The target is ribosomal-protein-S5-alanine N-acetyltransferase from Vibrio.

Target sequence: MFKDFFNIDGKSYSISLLSVSDSKPITDYYKRNNKHLTQWEPRSNDNLEMQSNWQKYISSIIREYNLARFFSFVVKVDSKIVGIININDVKKKPHYSCNISYSSDLAYQGRGIIKSSIDIILEWMAKYQKIKYVTAYCMTNNKKSLKLLNSLNFQRIGLFKDYAIVNNEWKDFYLLKKELTQIF

Starting minibinder sequence: DEEREQAAKLLENEKLIKKLREEQDKLYEQIDALFEKGETPSEELFEKFDDVFYRLQDALMWQAENN

The two are predicted to dock like this:
């Protein structure tokens, strides 16, 4: 099973796949963070602060992990979820590509937690899933996320005007891409 | 003999993966059917589902590392 750990400022963080046992901690994550996240994220109509919605959702994606089509990772410290990283749209030959999205707990931003987590996950994607290219979409005015993606060596390759509705308004997103180093 | 032992372990792990996938599918069908009826699955059913998931992930990772 994928599970990994890293240390920042004397605290140990874990990375693992989101499972049904995480339904309460991930509900609590959104209860703490929904307000600051909604300004940056396209949202469905689902209530993310409702544990049964997470139980249903997580049950539906577990098989996708085994087929290597989608992965949802959680970052934890002291049994608390402080970050979420999704690997979306995994495609094998002829593309060998995927898309990444992520969020973090407001109180844990600016500490390198998400950067370290993405580095570990993308190394795993290159080695075991043979992925060569990773894309990300980011709102054009989301400076913190753009700085993070730049620090991870993502390169801006396009602008997608009116990509998604965020807070009832159409928003422009940058499309960024990273080429992964293959491990032989 | 080490090559024969490795091949036997790979075959056993392939059989385990197949069995766990079948069990996972059956448990998912039970969970999905309950949600379709507007019911919440029991904690015991979710615990079984997670157990099969973790065991399947372990077998898949072992397979990938040992080719």
């Amino acid at each position: 099973m994928f599970k990994d750990f890293f240390n920042i400022d004397g605290k140990s963080y874990s990375i693992s796949l989101l499972s049904v046992s995480d339904s309460k901690p991930i509900t609590d994550y959104y209860k703490r963070n929904n307000k600051h996240l909604t300004q940056w994220e396209p949202r469905s109509n689902d209530n993310l602060e409702m544990q049964s919605n997470w139980q249903k959702y997580i049950s539906s994606i577990i098989r996708e992990y085994n087929l290597a089509r989608f992965f949802s990772f959680v970052v934890k410290v002291d049994s608390k979820i402080v970050g979420i990283i999704n690997i979306n749209d995994v495609k094998k030959k002829p593309h060998y590509s995927c898309n990444i999205s992520y969020s973090s707990d407001l109180a844990y931003q600016g500490r390198g937690i998400i950067k370290s987590s993405i580095d570990i996950i993308l190394e795993w994607m290159a080695k075991y899933q043979k992925i060569k290219y990773v894309t990300a979409y980011c709102m054009t005015n989301n400076k913190k996320s753009l700085k993070l993606l730049n620090s991870l060596n993502f390169q801006r390759i396009g602008l997608f005007k009116d990509y998604a509705i965020v807070n009832n308004e159409w928003k422009d997103f940058y499309l960024l891409k990273k080429e992964l180093t293959q491990i032989f | 003999d080490e090559e024969r032992e490795q091949a036997a372990k790979l075959l056993e792990n392939e059989k385990l993966i197949k069995k766990l996938r079948e069990e996972q599918d059956k448990l998912y069908e039970q969970i999905d059917a309950l949600f379709e009826k507007g019911e919440t699955p029991s904690e015991e059913l979710f615990e079984k589902f997670d157990d099969v998931f973790y065991r399947l992930q372990d077998a898949l990772m072992w397979q990938a590392e040992n080719n």

Nothing here is measured in the lab: the structures and the effects on binding are all computational predictions.

The binder's Leu60, on helix 2, rests against target Asn66. With L60N, is predicted binding tightened or loosened?

Prediction: Loosened, by the look of it. The mutant has no reliable modelled pose, perhaps because polar asparagine covers Asn66 less well than leucine. The starting design remains the parent sequence, the best so far and the basis for the next mutation.

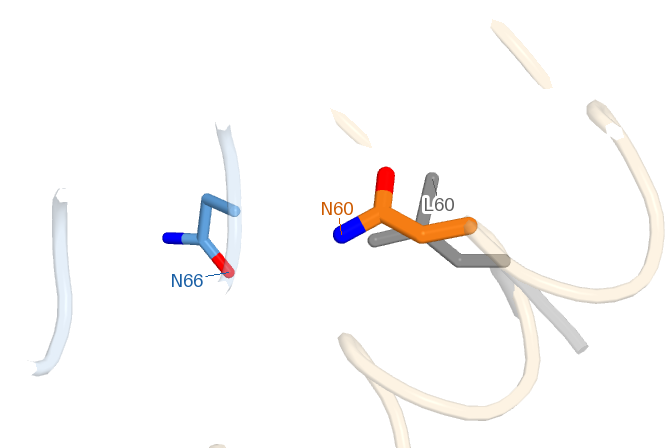
L60N beside target Asn66, with the old side chain in gray, the new one in orange and the target residue in blue. Each close-up shows one of several predicted models, with close polar atoms joined by dashes; the description keeps to bonds found in a majority of the models.

Binder Asp50 hydrogen-bonds to the backbone of target Val20 and Ser21 and leans on Val20. Good or bad for predicted binding: D50Y?

Prediction: Bad. The binder can no longer be placed with confidence. A bulky ring is probably hard to fit so close to the target's backbone.

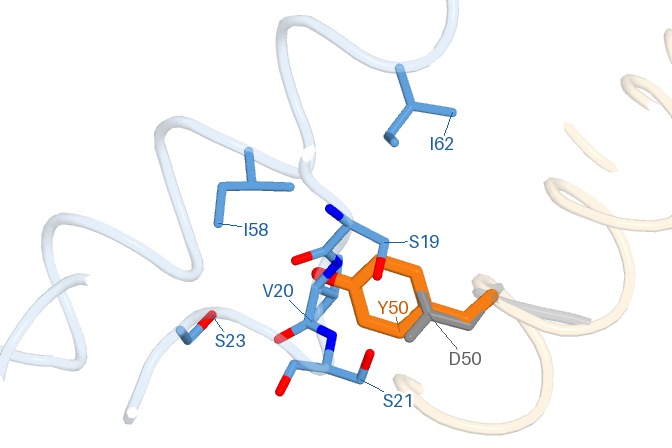
D50Y laid onto the parent's pose, with target residues including Ser19, Val20 and Ser21.

Binder Phe49 nestles among target Val20, Ser59 and Ile62. Is F49E predicted to be affinity-enhancing, affinity-reducing or neutral?

Prediction: Affinity-reducing. No convincing complex emerges, plausibly because glutamate would have to shed water and bury its charge against a largely hydrophobic patch.

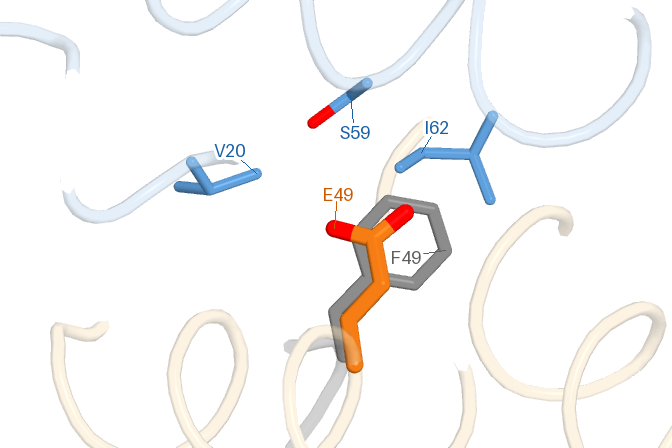
F49E with target Val20, Ser59 and Ile62.

Binder Tyr54 touches target Met1 and Ser19, hydrogen-bonding to the latter. Relative to the parent sequence, would Y54R be expected to raise or lower binding?

Prediction: Raise it, most likely. Arg54 keeps only the Met1 contact, and binder Phe53 now reaches Met1 too, while binder Asp50 loses its hold on target Val20. Better packing around Met1 may outweigh the lost hydrogen bonds. Y54R joins the parent sequence.

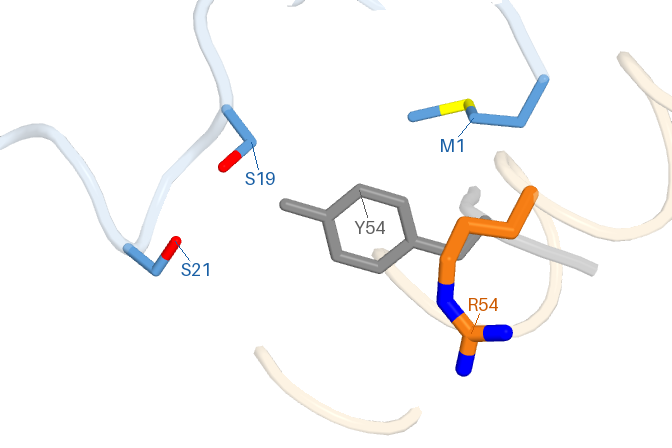
Y54R with target Met1, Ser19 and Ser21.

Binder Phe46 lies against target Val20 and Gln55. How does predicted affinity change with F46T?

Prediction: Predicted affinity falls. The binding mode becomes uncertain, and threonine is probably too small and polar to replace a ring that spans two target residues.

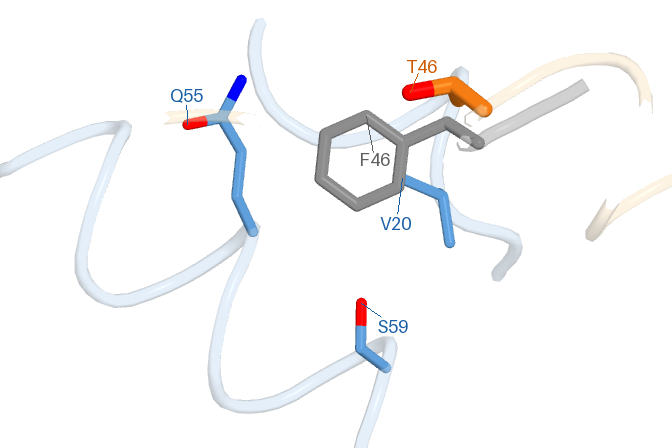
F46T with target Val20, Gln55 and Ser59.

On binder helix 1, Phe35 presses against target Gln55 and Lys56. Is F35Y predicted to bind more strongly than the parent sequence?

Prediction: No, much weaker. One added hydroxyl leaves the mutant without a dependable pose. The site may offer neither room nor a partner for a polar group at the ring's tip.

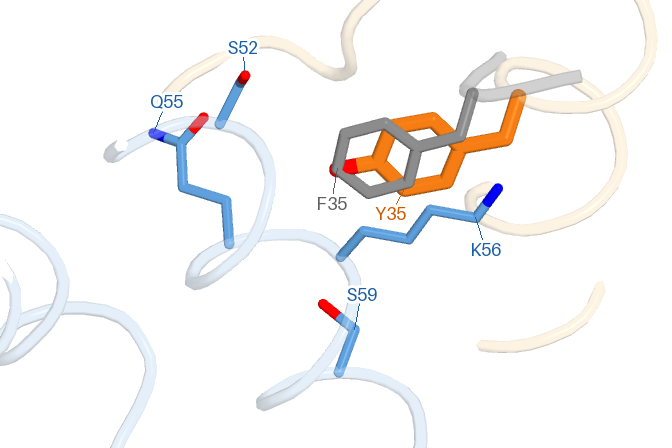
F35Y with target Ser52, Gln55, Lys56 and Ser59.

Binder Ile31 only grazes target Ser59. With I31S, is modelled binding tightened or loosened?

Prediction: Loosened a great deal, by the look of it. The docking turns unreliable, which so faint a contact does not explain. Isoleucine may help hold the binder's helices together or brace its aromatic side chains.

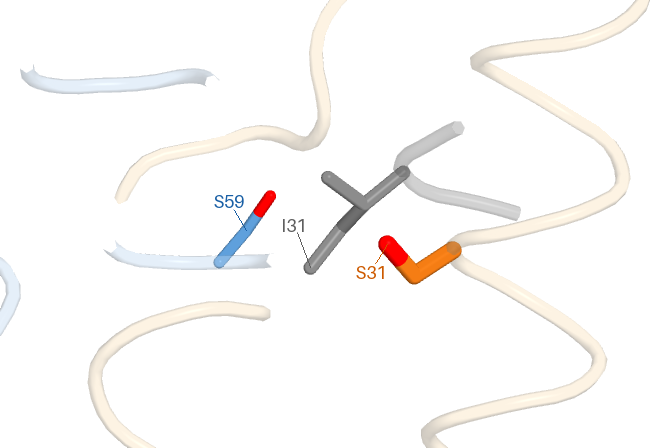
I31S beside target Ser59.

Back at binder Phe35, the ring covers target Gln55 and Lys56. Good or bad for predicted binding: F35W?

Prediction: Bad. Tryptophan does less damage than tyrosine, but it also gives no trustworthy pose. Being aromatic is apparently not enough, and the larger ring system may fit poorly.

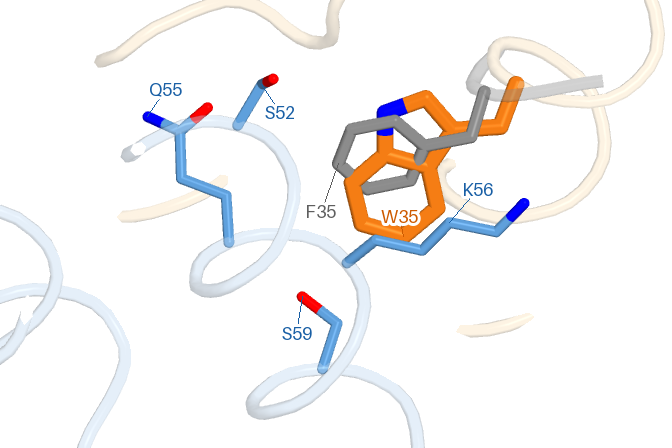
F35W with target Ser52, Gln55, Lys56 and Ser59.

Binder Asp58 hydrogen-bonds to the backbone of target Met1. Would D58N be expected to be affinity-enhancing, affinity-reducing or neutral?

Prediction: Neutral. Asn58 keeps the hydrogen bond and also rests against Met1, suggesting that the negative charge is dispensable. The parent sequence retains Asp58.

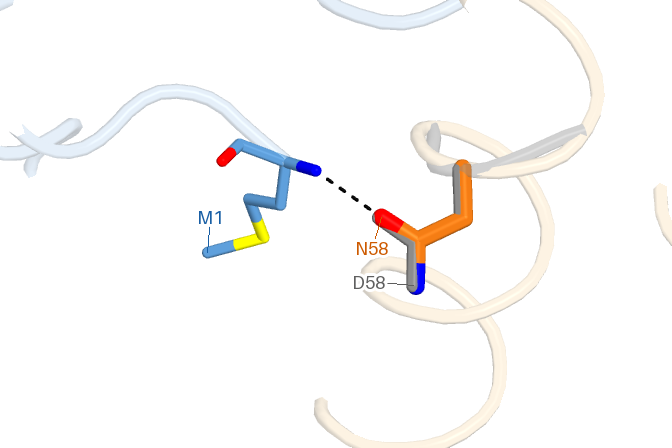
D58N beside target Met1.

Binder Arg54 lies against target Met1. Would R54L be expected to raise or lower binding relative to the parent sequence?

Prediction: Lower it, most likely. Leucine looks like a natural partner for methionine, yet no well-defined complex results. Arginine's reach or its charged tip may matter more here than hydrophobicity.

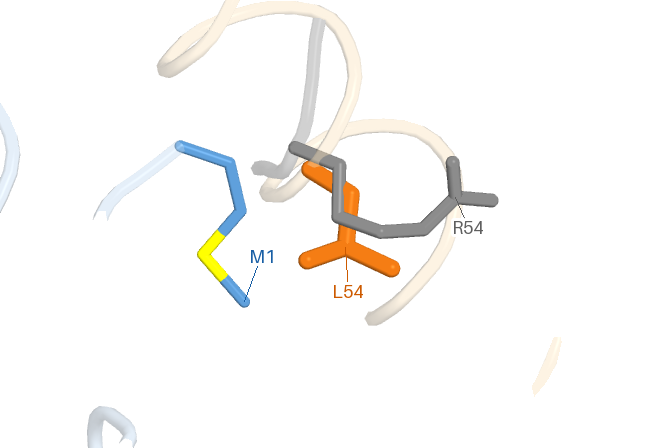
R54L beside target Met1.

Binder Phe46 bridges target Val20 and Gln55. What happens to predicted affinity with F46I?

Prediction: Predicted affinity falls. As with threonine, the binder's placement is in doubt. Since isoleucine is nonpolar, the likelier shared problem is that both short, branched side chains lack the ring's reach and flat face.

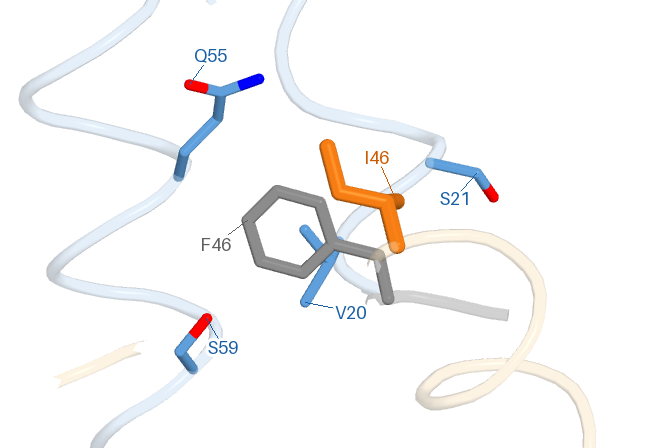
F46I with target Val20, Ser21, Gln55 and Ser59.

Binder Gln24 contacts target Arg63 and hydrogen-bonds to target Asn66. Is Q24G a stronger predicted binder than the parent sequence?

Prediction: No, about equivalent. Glycine makes no lasting contact, but binder Gln57 gains a hydrogen bond to Asn66 and binder Arg21 gains one to its backbone, which may compensate. Gln24 stays.

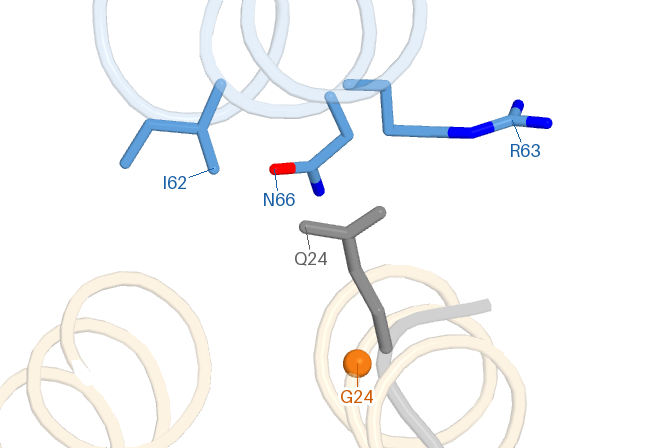
Q24G with target Ile62, Arg63 and Asn66.

Binder Arg21, on helix 1, just brushes target Asn66 and Leu67. With R21I, is predicted binding tightened or loosened?

Prediction: Tightened greatly, by the look of it. Ile21 itself hardly reaches Asn66. Elsewhere, binder Asp50 gains a hydrogen bond to target Ser19, binder Phe53 also meets Ser19, and binder Glu65 loses its hydrogen bond to target Tyr128. These contacts do not readily explain so large a gain, though removing a positive charge from the region facing target Arg63 might help. R21I is carried forward alongside Y54R.

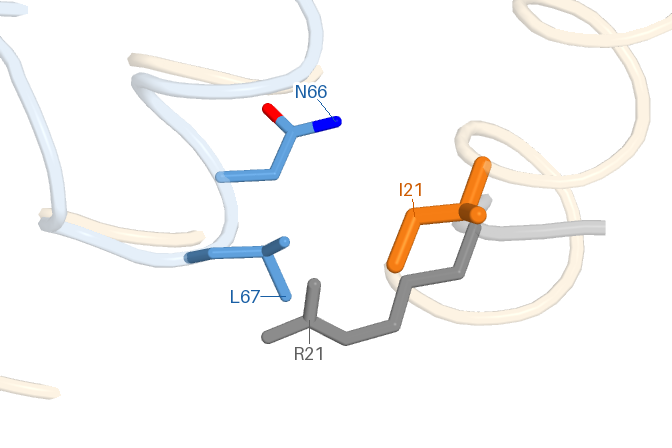
R21I with target Asn66 and Leu67.

Binder Phe53 is surrounded by target Met1, Leu17, Ser19, Ile62 and Tyr65. Good or bad for modelled binding: F53M?

Prediction: Bad. Methionine loses Leu17 but keeps the other partners. Binder Asp50 moves its hydrogen bond from Ser19, which it still touches, to the backbone of target Val20, and binder Gln24 picks up target Arg63. A slim, flexible chain probably fills this mostly hydrophobic pocket less fully than a ring.

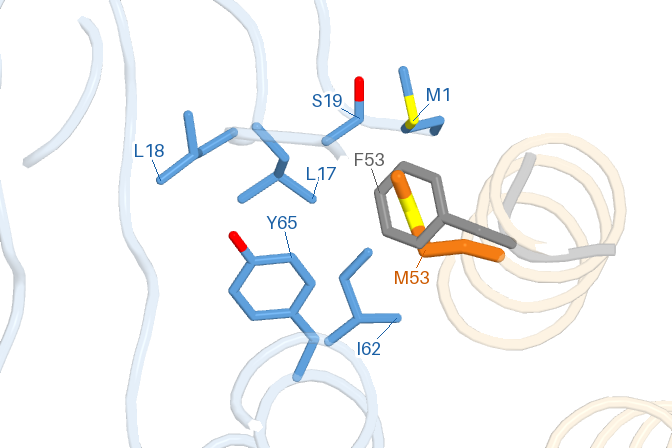
F53M with target residues including Met1, Leu17, Ile62 and Tyr65.

Binder Phe35 still sits on target Gln55 and Lys56. Is F35M computed to be affinity-enhancing, affinity-reducing or neutral?

Prediction: Strongly affinity-reducing. Met35 touches the same residues, and binder Asp58 even gains packing against target Met1, so the list of partners does not explain the loss. The rigid, flat shape of phenylalanine may be what counts.

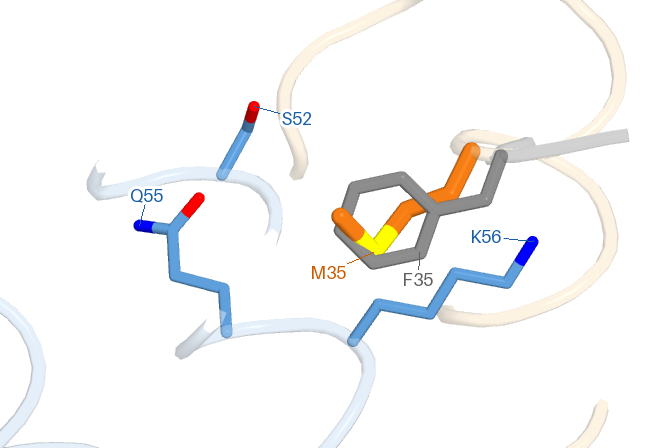
F35M with target Ser52, Gln55 and Lys56.

Binder Gln57 lies against target Met1 and Leu17, hydrogen-bonds to target Asn66, and shares a backbone-to-backbone hydrogen bond with Met1. Would Q57V be expected to raise or lower binding relative to the parent sequence?

Prediction: Lower it sharply, most likely. Val57 merely skims target Met1 and Phe2, and both hydrogen bonds are gone. Valine has no amide and seems too short to link the start of the target chain to the helix bearing Asn66.

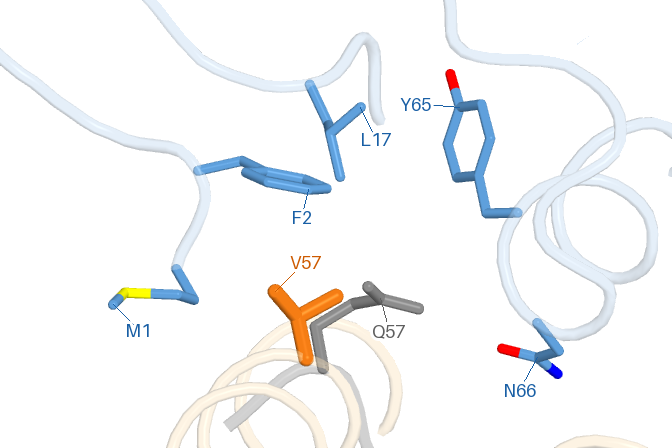
Q57V with target Met1, Phe2, Leu17, Tyr65 and Asn66.

Binder Leu56, on helix 2, leans on target Asn66. How does predicted affinity respond to L56V?

Prediction: Predicted affinity rises. Val56 has little contact with Asn66, but binder Ile21 now settles against that residue and binder Gln24 meets target Ile62. The smaller side chain may let helix 1 sit closer to the target. L56V enters the parent sequence.

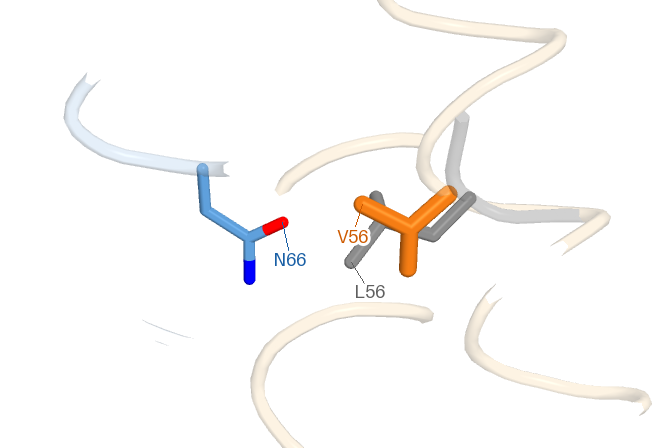
L56V beside target Asn66.

In this parent sequence, binder Phe35 again faces target Gln55 and Lys56. Is the F35L mutant predicted to be a stronger binder?

Prediction: No, far weaker. Leu35 keeps Lys56 but loses Gln55. A new salt bridge from binder Glu36 to Lys56 does not make up for it, nor do hydrogen bonds from binder Asp50 to the target's Val20 backbone and from binder Glu65 to target Tyr128. Together with the other replacements, this points to a site that closely matches phenylalanine's shape.

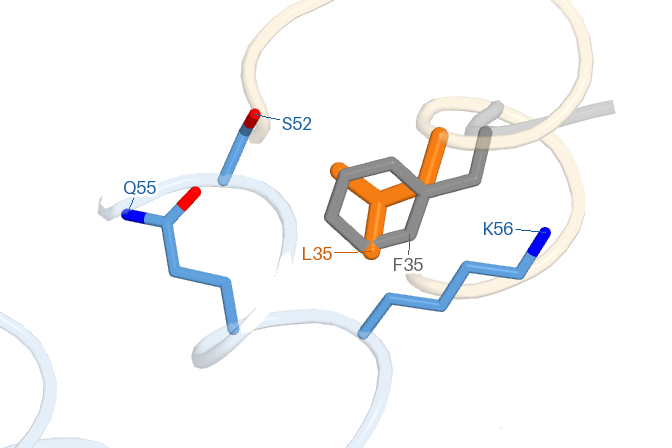
F35L with target Ser52, Gln55 and Lys56.

The best design overall is R21I+Y54R+L56V, which has a confidently modelled interface and is predicted to bind far better than the start.

Final sequence: DEEREQAAKLLENEKLIKKLIEEQDKLYEQIDALFEKGETPSEELFEKFDDVFRRVQDALMWQAENN

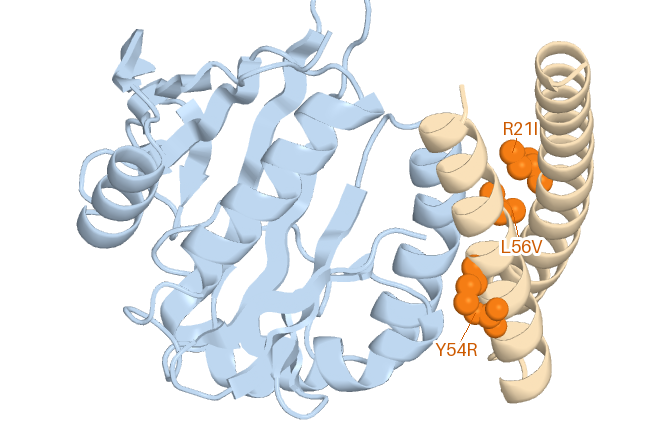
The whole final complex, with the target in pale blue, the binder in pale orange and the R21I+Y54R+L56V side chains as orange spheres.

What does this target want? The predictions favor a set of binder phenylalanines: Phe35 on target Gln55 and Lys56, Phe46 and Phe49 around target Val20, and Phe53 in the pocket lined by target Leu17, Ile62 and Tyr65. Every replacement tried for these lowers predicted binding, even other aromatics at position 35. Binder Ile31 and Leu60 are likewise preferred over the small polar residues tried in their place.

Among the binder's polar positions, the predictions favor a compact Asp50 near target Ser19 and Val20, and a long Gln57 connecting target Met1 and Asn66. Beside Met1, arginine beats tyrosine and leucine at binder position 54, while aspartate and asparagine serve about equally at 58. Near Asn66, the favored binder residues are isoleucine at 21 and valine at 56, both nonpolar and modest in size, and the side chain at 24 appears dispensable. The changes to avoid are those that shrink or reshape the rings, put a negative charge at 49, crowd position 50 or shorten Gln57.